Mutating a nanobody against a putative pre-16S rRNA nuclease

The target was a putative pre-16S rRNA nuclease from a Thermoleophilia bacterium.

Target sequence: MADDPAWSEGRVLALDFGAKRTGVAVSDPTGVVVRPLEIVPKANTSDGLRTISDLIIEHDVTHIVVGLPTGLGGDETKQTAQARSFAARLRQSVTIPVSLHDERFTSKLADYTRAVTGSVASRDSLAACHVLESWMEAQRT

Starting nanobody, numbered sequentially along the chain: DVQLVESGGGLVQPGGSLRLSCAASESGWIILRLAWYRQGPGEQRELVAVIWLSGSAKYADSVKGRFTISRDNAKNMVYLLMSNLRPEDTAVYYCNRGSGSPWGQGTQVTVSS

Backbone model:
């Protein structure tokens, strides 16, 4: 059995968008570990977008994933529309790819992440770790 | 980055069992994928099993049905339960993230009558 290649296109930054607080996580270059980073306040503002651009440079990020908080069964919500609008604006601000990822598939990892990182990371950035994990899993298939 | 430490090796008779453990040396990182490899005397290192954070796992044909990889996400630990061991399973076993990550010292498993 050959070792299945993980993600091989560099570090990925995951964003769990919230209007006031956006959770942030980053991977290693191969997508086999992730860690939470400090939240970005008011990410859909000029200052917020600048902070994200600075993170891209600091961590040598090559890809961004924005989580889509859909309702049960995949229904679009107000929060979903806000995340889509943010992603569109982010795409205009950065030169690397921005992908959208449905957050419905992240639920079972929350308990583990909170138990391990609850003393050192914000809840928003733990959610971003779950987005990143789920997205990486989808890339493997 | 994250350092991984193997343990649990030893001397065992054919047909015996051992459980290997892999632990991260520091907290704060979430390990999405981890694999066990082994290297016998004079041989190339080969993949034995891989597990993802979700619990999804894959195995090399040579160990399928005898080895089980598992994880305890609350403890950030990964295990390799080796059952019905054979002399050809004798090797140094390593846990690694893959993709050029540094190798640890490994843990020796010796299966001998």

All structures and effects described here were computed by structure prediction, not measured, and real binding may differ.

When R33T was introduced into CDR1 of the starting design, predicted binding declined sharply. The arginine had formed a salt bridge with the target's D3 and rested against its V32. Threonine is short and neutral, so the missing charge and reach probably explain why the complex could no longer be modelled reliably. The starting sequence remained the working design.

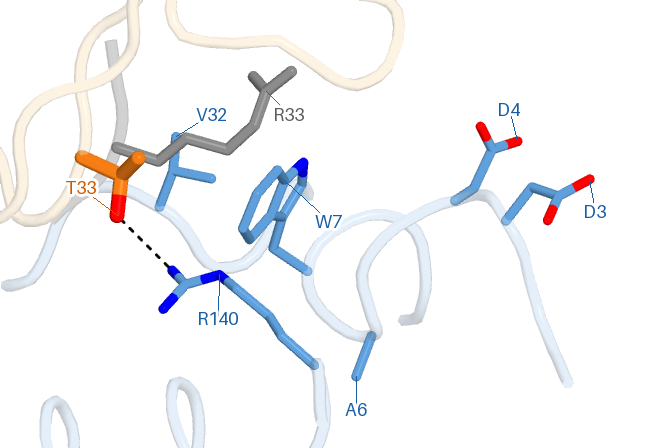
R33T near the target's D3, D4 and V32, with the old side chain gray, the new one orange and target residues blue. These views use one predicted model apiece and draw its polar contacts as dashes; the description keeps to bonds found in a majority of the models.

The S56G variant's predicted grip on the target was tighter than before. This CDR2 position had no consistent target contact as either serine or glycine. Nearby, the binder's S54 gained a hydrogen bond to the target's E137, while its L32 lost contact with the target's V33. Glycine's flexibility may have let CDR2 settle differently. This became the working design.

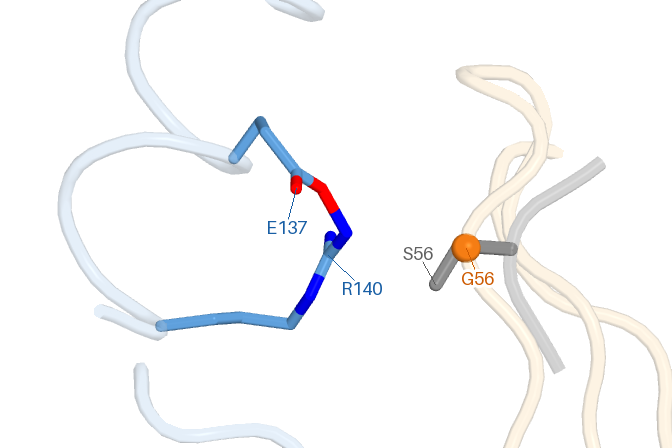
S56G with the target's E137 and R140.

The binder was then changed by G28M and R33H, both in CDR1, and a large impairment of binding was predicted. G28 had only grazed the target's R35, P36 and T117, while R33 had engaged both the backbone and the carboxylate of its D3. Histidine is shorter than arginine and mostly neutral, but with no reliable placement for the variant, neither mutation could be singled out. Both were dropped.

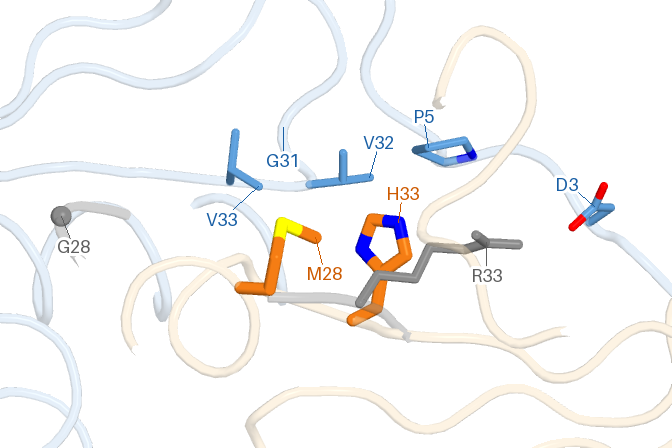
R33H and G28M overlaid on the working design's pose, near the target's D3, V32 and V33.

What G28T with I30Y produced was much weaker predicted binding, and the pair was discarded. I30 in CDR1 had made a backbone hydrogen bond with the target's V34 and nestled among its V34, Y112, T113, T117 and C129. Tyrosine may have been too bulky there, or threonine may have restricted the backbone at 28. The modelled complex was too uncertain to say.

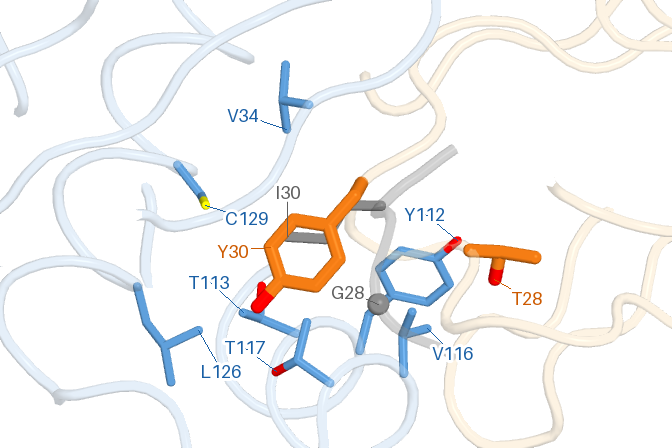
I30Y and G28T overlaid on the working design's pose, near the target's V34, Y112 and C129.

For the candidate with G28M and S54R, computed affinity was far lower than the working design's. S54 in CDR2 had hydrogen bonded to the target's E137 and, through a backbone interaction, to its K108. Arginine might seem a good partner for glutamate, but it needs far more room than serine. No dependable binding arrangement emerged, and methionine at 28 could also have been responsible. Neither was kept.

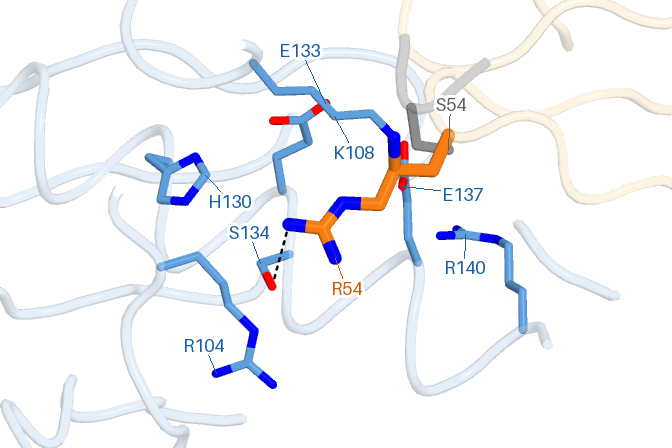
S54R with the target's K108, E133 and E137.

Adding L32F in CDR1 and Y59H in CDR2 was expected to make binding much weaker, so both were left out. L32 had shared a backbone hydrogen bond with the target's V32 and lain against its V32, V34, E133 and M136, whereas Y59 had only brushed its M1. That made the rigid phenylalanine ring the likelier culprit, though the variant gave no trustworthy complex to check.

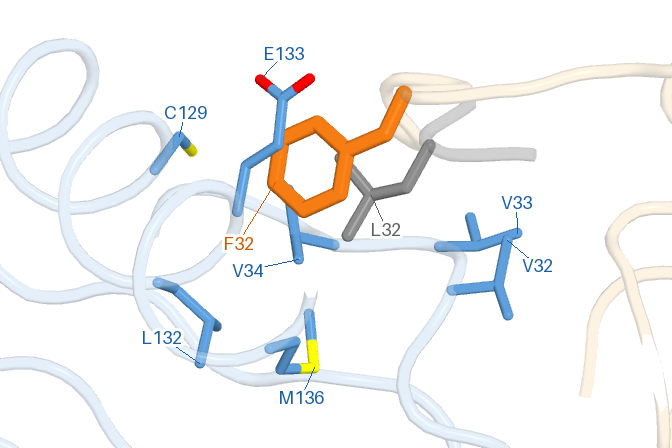
L32F among the target's V32, V34, E133 and M136.

When G28L and L32R went into the working design, predicted binding fell steeply, with no well-defined placement on the target. Arginine put a charge where leucine had covered a largely nonpolar patch, a cost that the target's nearby E133 may not have repaid. Added bulk at 28 was another possible cause. The working design stayed as it was.

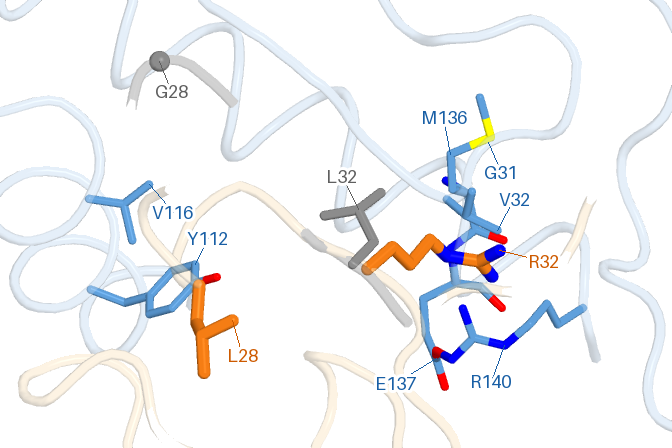
L32R and G28L overlaid on the working design's pose, near the target's V32, Y112 and M136.

The S54D variant's modelled grip was far looser than before, and it was rejected. Serine had hydrogen bonded to the target's E137, whereas aspartate would bring a negative charge beside that carboxylate. Repulsion was plausible, though no reliable complex showed it. Since the arginine candidate had also fared badly, the site may simply suit a small, neutral hydrogen bond donor.

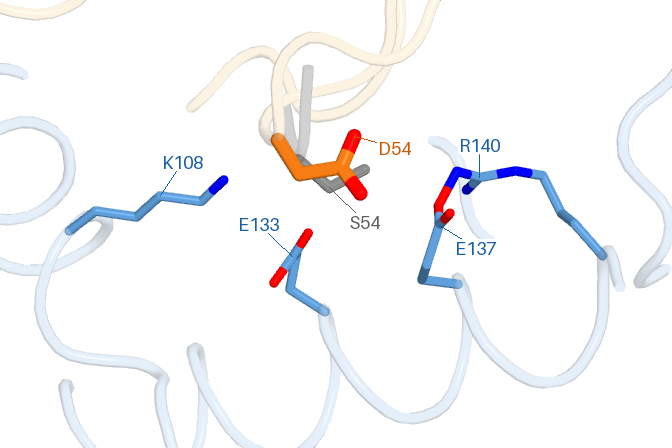
S54D overlaid on the working design's pose, near the target's K108, E133 and E137.

Next the binder was changed by W29F in CDR1, and what followed was a severe predicted loss of binding. Tryptophan had lain across the target's V33, V34 and R35. Phenylalanine is aromatic too, yet the variant could not be placed with any certainty, suggesting that the broader indole surface mattered. W29 stayed.

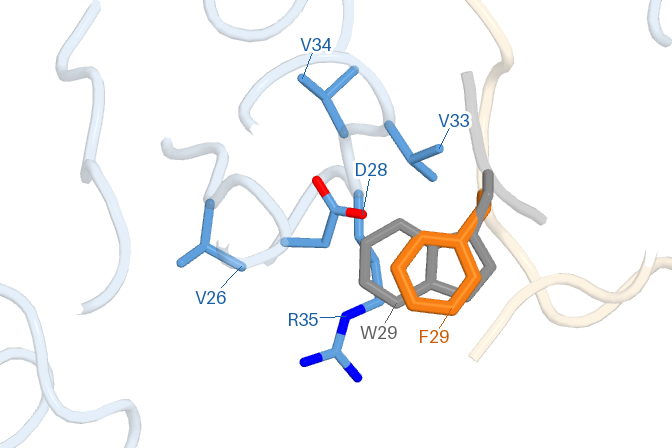
W29F beside the target's V33, V34 and R35.

What I30L with S54P produced was much weaker computed binding and no credible complex. Leucine branches differently from isoleucine and may have fitted poorly between the target's V34 and C129. Proline removed the hydroxyl that had reached its E137 and constrained the CDR2 backbone. Either could have been enough, and both were set aside.

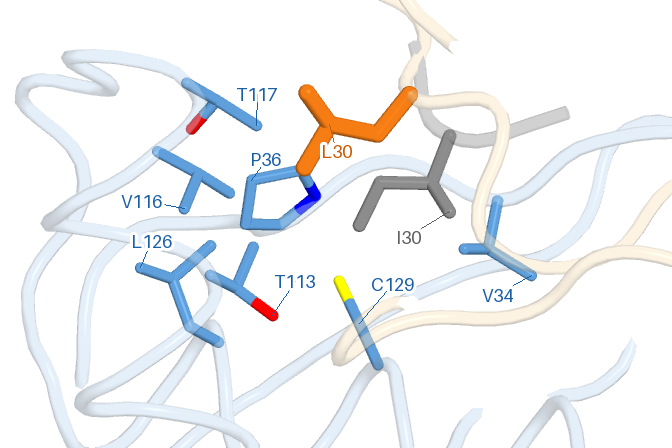
I30L among the target's V34, T113, T117 and C129.

With L32F and L53V, predicted affinity was far below the working design's. L53 in CDR2 had rested on the target's L109 and Y112, which the shorter valine might not reach. However, L32F had already appeared in a poorly scoring candidate, and the uncertain model could not separate the two mutations. Neither went forward.

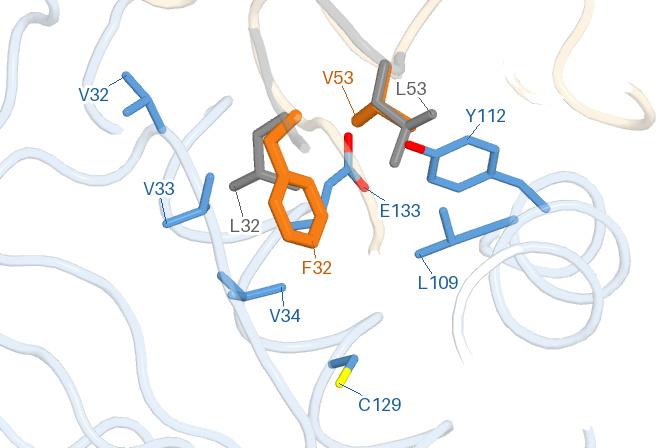
L32F and L53V overlaid on the working design's pose, near the target's V32, V34, L109 and Y112.

Adding L53E and S99R was expected to weaken binding greatly. E53 still touched the target's L109, but lost Y112 and sat close to the negative E133. In CDR3, S99 had hydrogen bonded to the target's T30, while R99 lay against its W7, V32 and positive R140. Each mutation thus brought like charges together, which probably outweighed a new salt bridge from the binder's R33 to the target's D4. The pair was dropped.

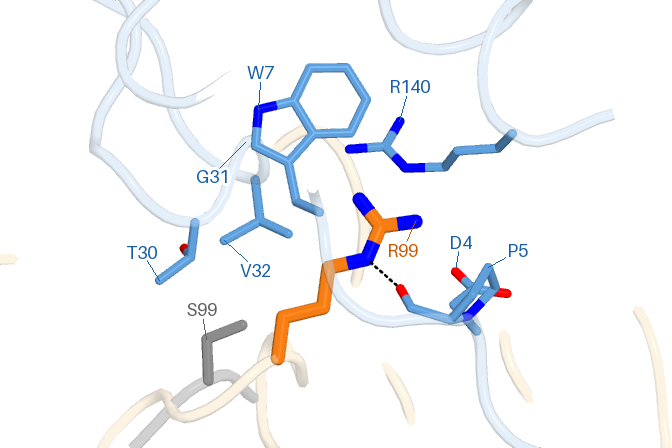
S99R near the target's W7, T30, V32 and R140.

When I30S and R33K were introduced, predicted binding dropped heavily and the binder's position became uncertain. Serine gave up most of the nonpolar surface that isoleucine had offered the target's V34 and C129. Lysine kept the positive charge, but lacks the guanidinium group with which arginine can make several hydrogen bonds around the target's D3. Their separate effects were unknown, and neither was retained.

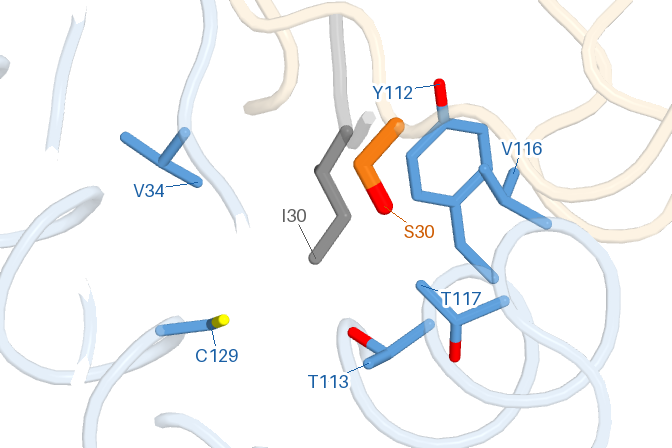
I30S overlaid on the working design's pose, near the target's V34, Y112 and C129.

The variant with L53R and G100N had a tighter predicted grip than the working design. R53 gave up the target's L109, kept its Y112 and formed a salt bridge with its E133, the residue that glutamate at 53 had faced with a like charge. Position 100 in CDR3 made no consistent contact before or after, and the binder's S99 stopped leaning on the target's T30. The salt bridge was the likeliest explanation, although L53R was not tested alone. Both mutations joined S56G in the working design.

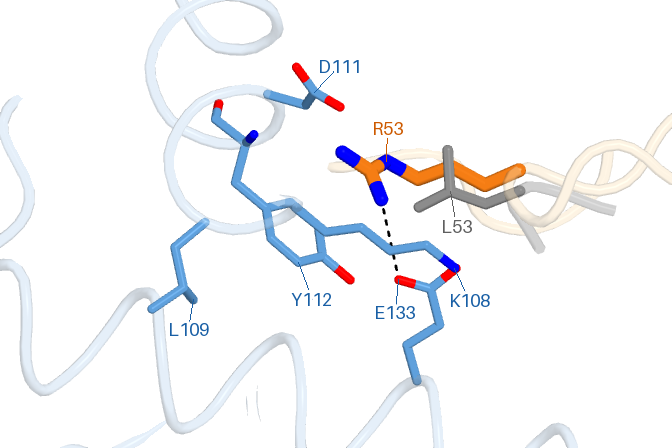
L53R with the target's L109, Y112 and E133.

The binder was changed by K58N in CDR2 and S101G in CDR3, and a large enhancement of binding was predicted. K58 had by then only skimmed the target's M1, and N58 merely grazed its D4. Position 101 had no lasting contact in either form. Elsewhere, the binder's W52 gained contact with the target's A6, and its R97 lost the target's V33. These small shifts did not explain so large a gain. Both mutations were kept.

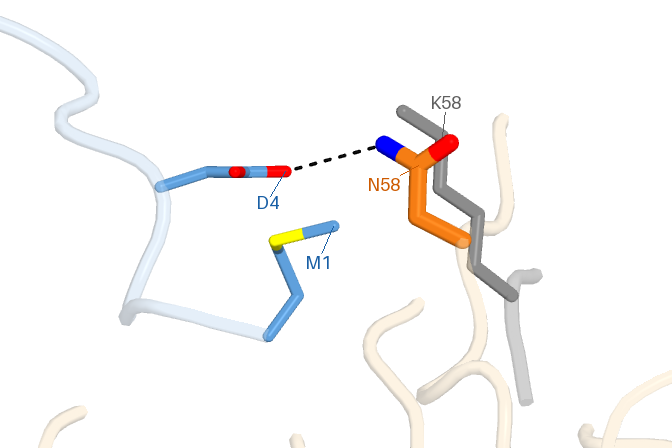
K58N with the target's M1 and D4.

That candidate was the best overall, carrying L53R, S56G, K58N, G100N and S101G. Its interface was modelled with confidence, and it was predicted to bind far better than the start.

Final sequence: DVQLVESGGGLVQPGGSLRLSCAASESGWIILRLAWYRQGPGEQRELVAVIWRSGGANYADSVKGRFTISRDNAKNMVYLLMSNLRPEDTAVYYCNRGSNGPWGQGTQVTVSS

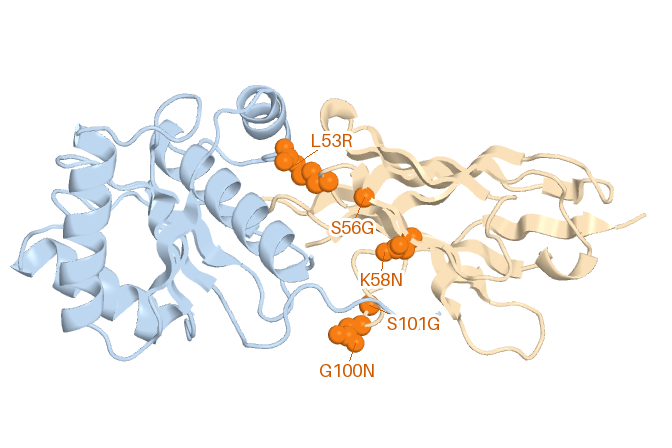
The whole final complex, with the target pale blue, the binder pale orange and side chains that differ from the start as orange spheres.

For this target, the predictions favored keeping CDR1 intact along the target's V32 to R35. That meant a broad aromatic at binder position 29 and branched aliphatic side chains at 30 and 32, where I30 and L32 also made backbone hydrogen bonds to the target's V34 and V32. The target's D3 was held by a salt bridge from R33 and hydrogen bonds from framework Y37 and CDR3 S99. In CDR2, the favored arrangement had W52 against the target's A6 and R140, a positive side chain at 53 facing its E133, and a small neutral hydroxyl at 54 for its E137. Glycine at 56 helped without steady contact of its own.

The predictions argued against acidic residues at 53 or 54, a positive charge at 99 beside the target's R140, and even conservative swaps in CDR1. The clearest evidence came from R33T, S54D and W29F, each tested alone. The cautions about 28, 30, 32, 53 and 99 rested on paired mutations and were less certain.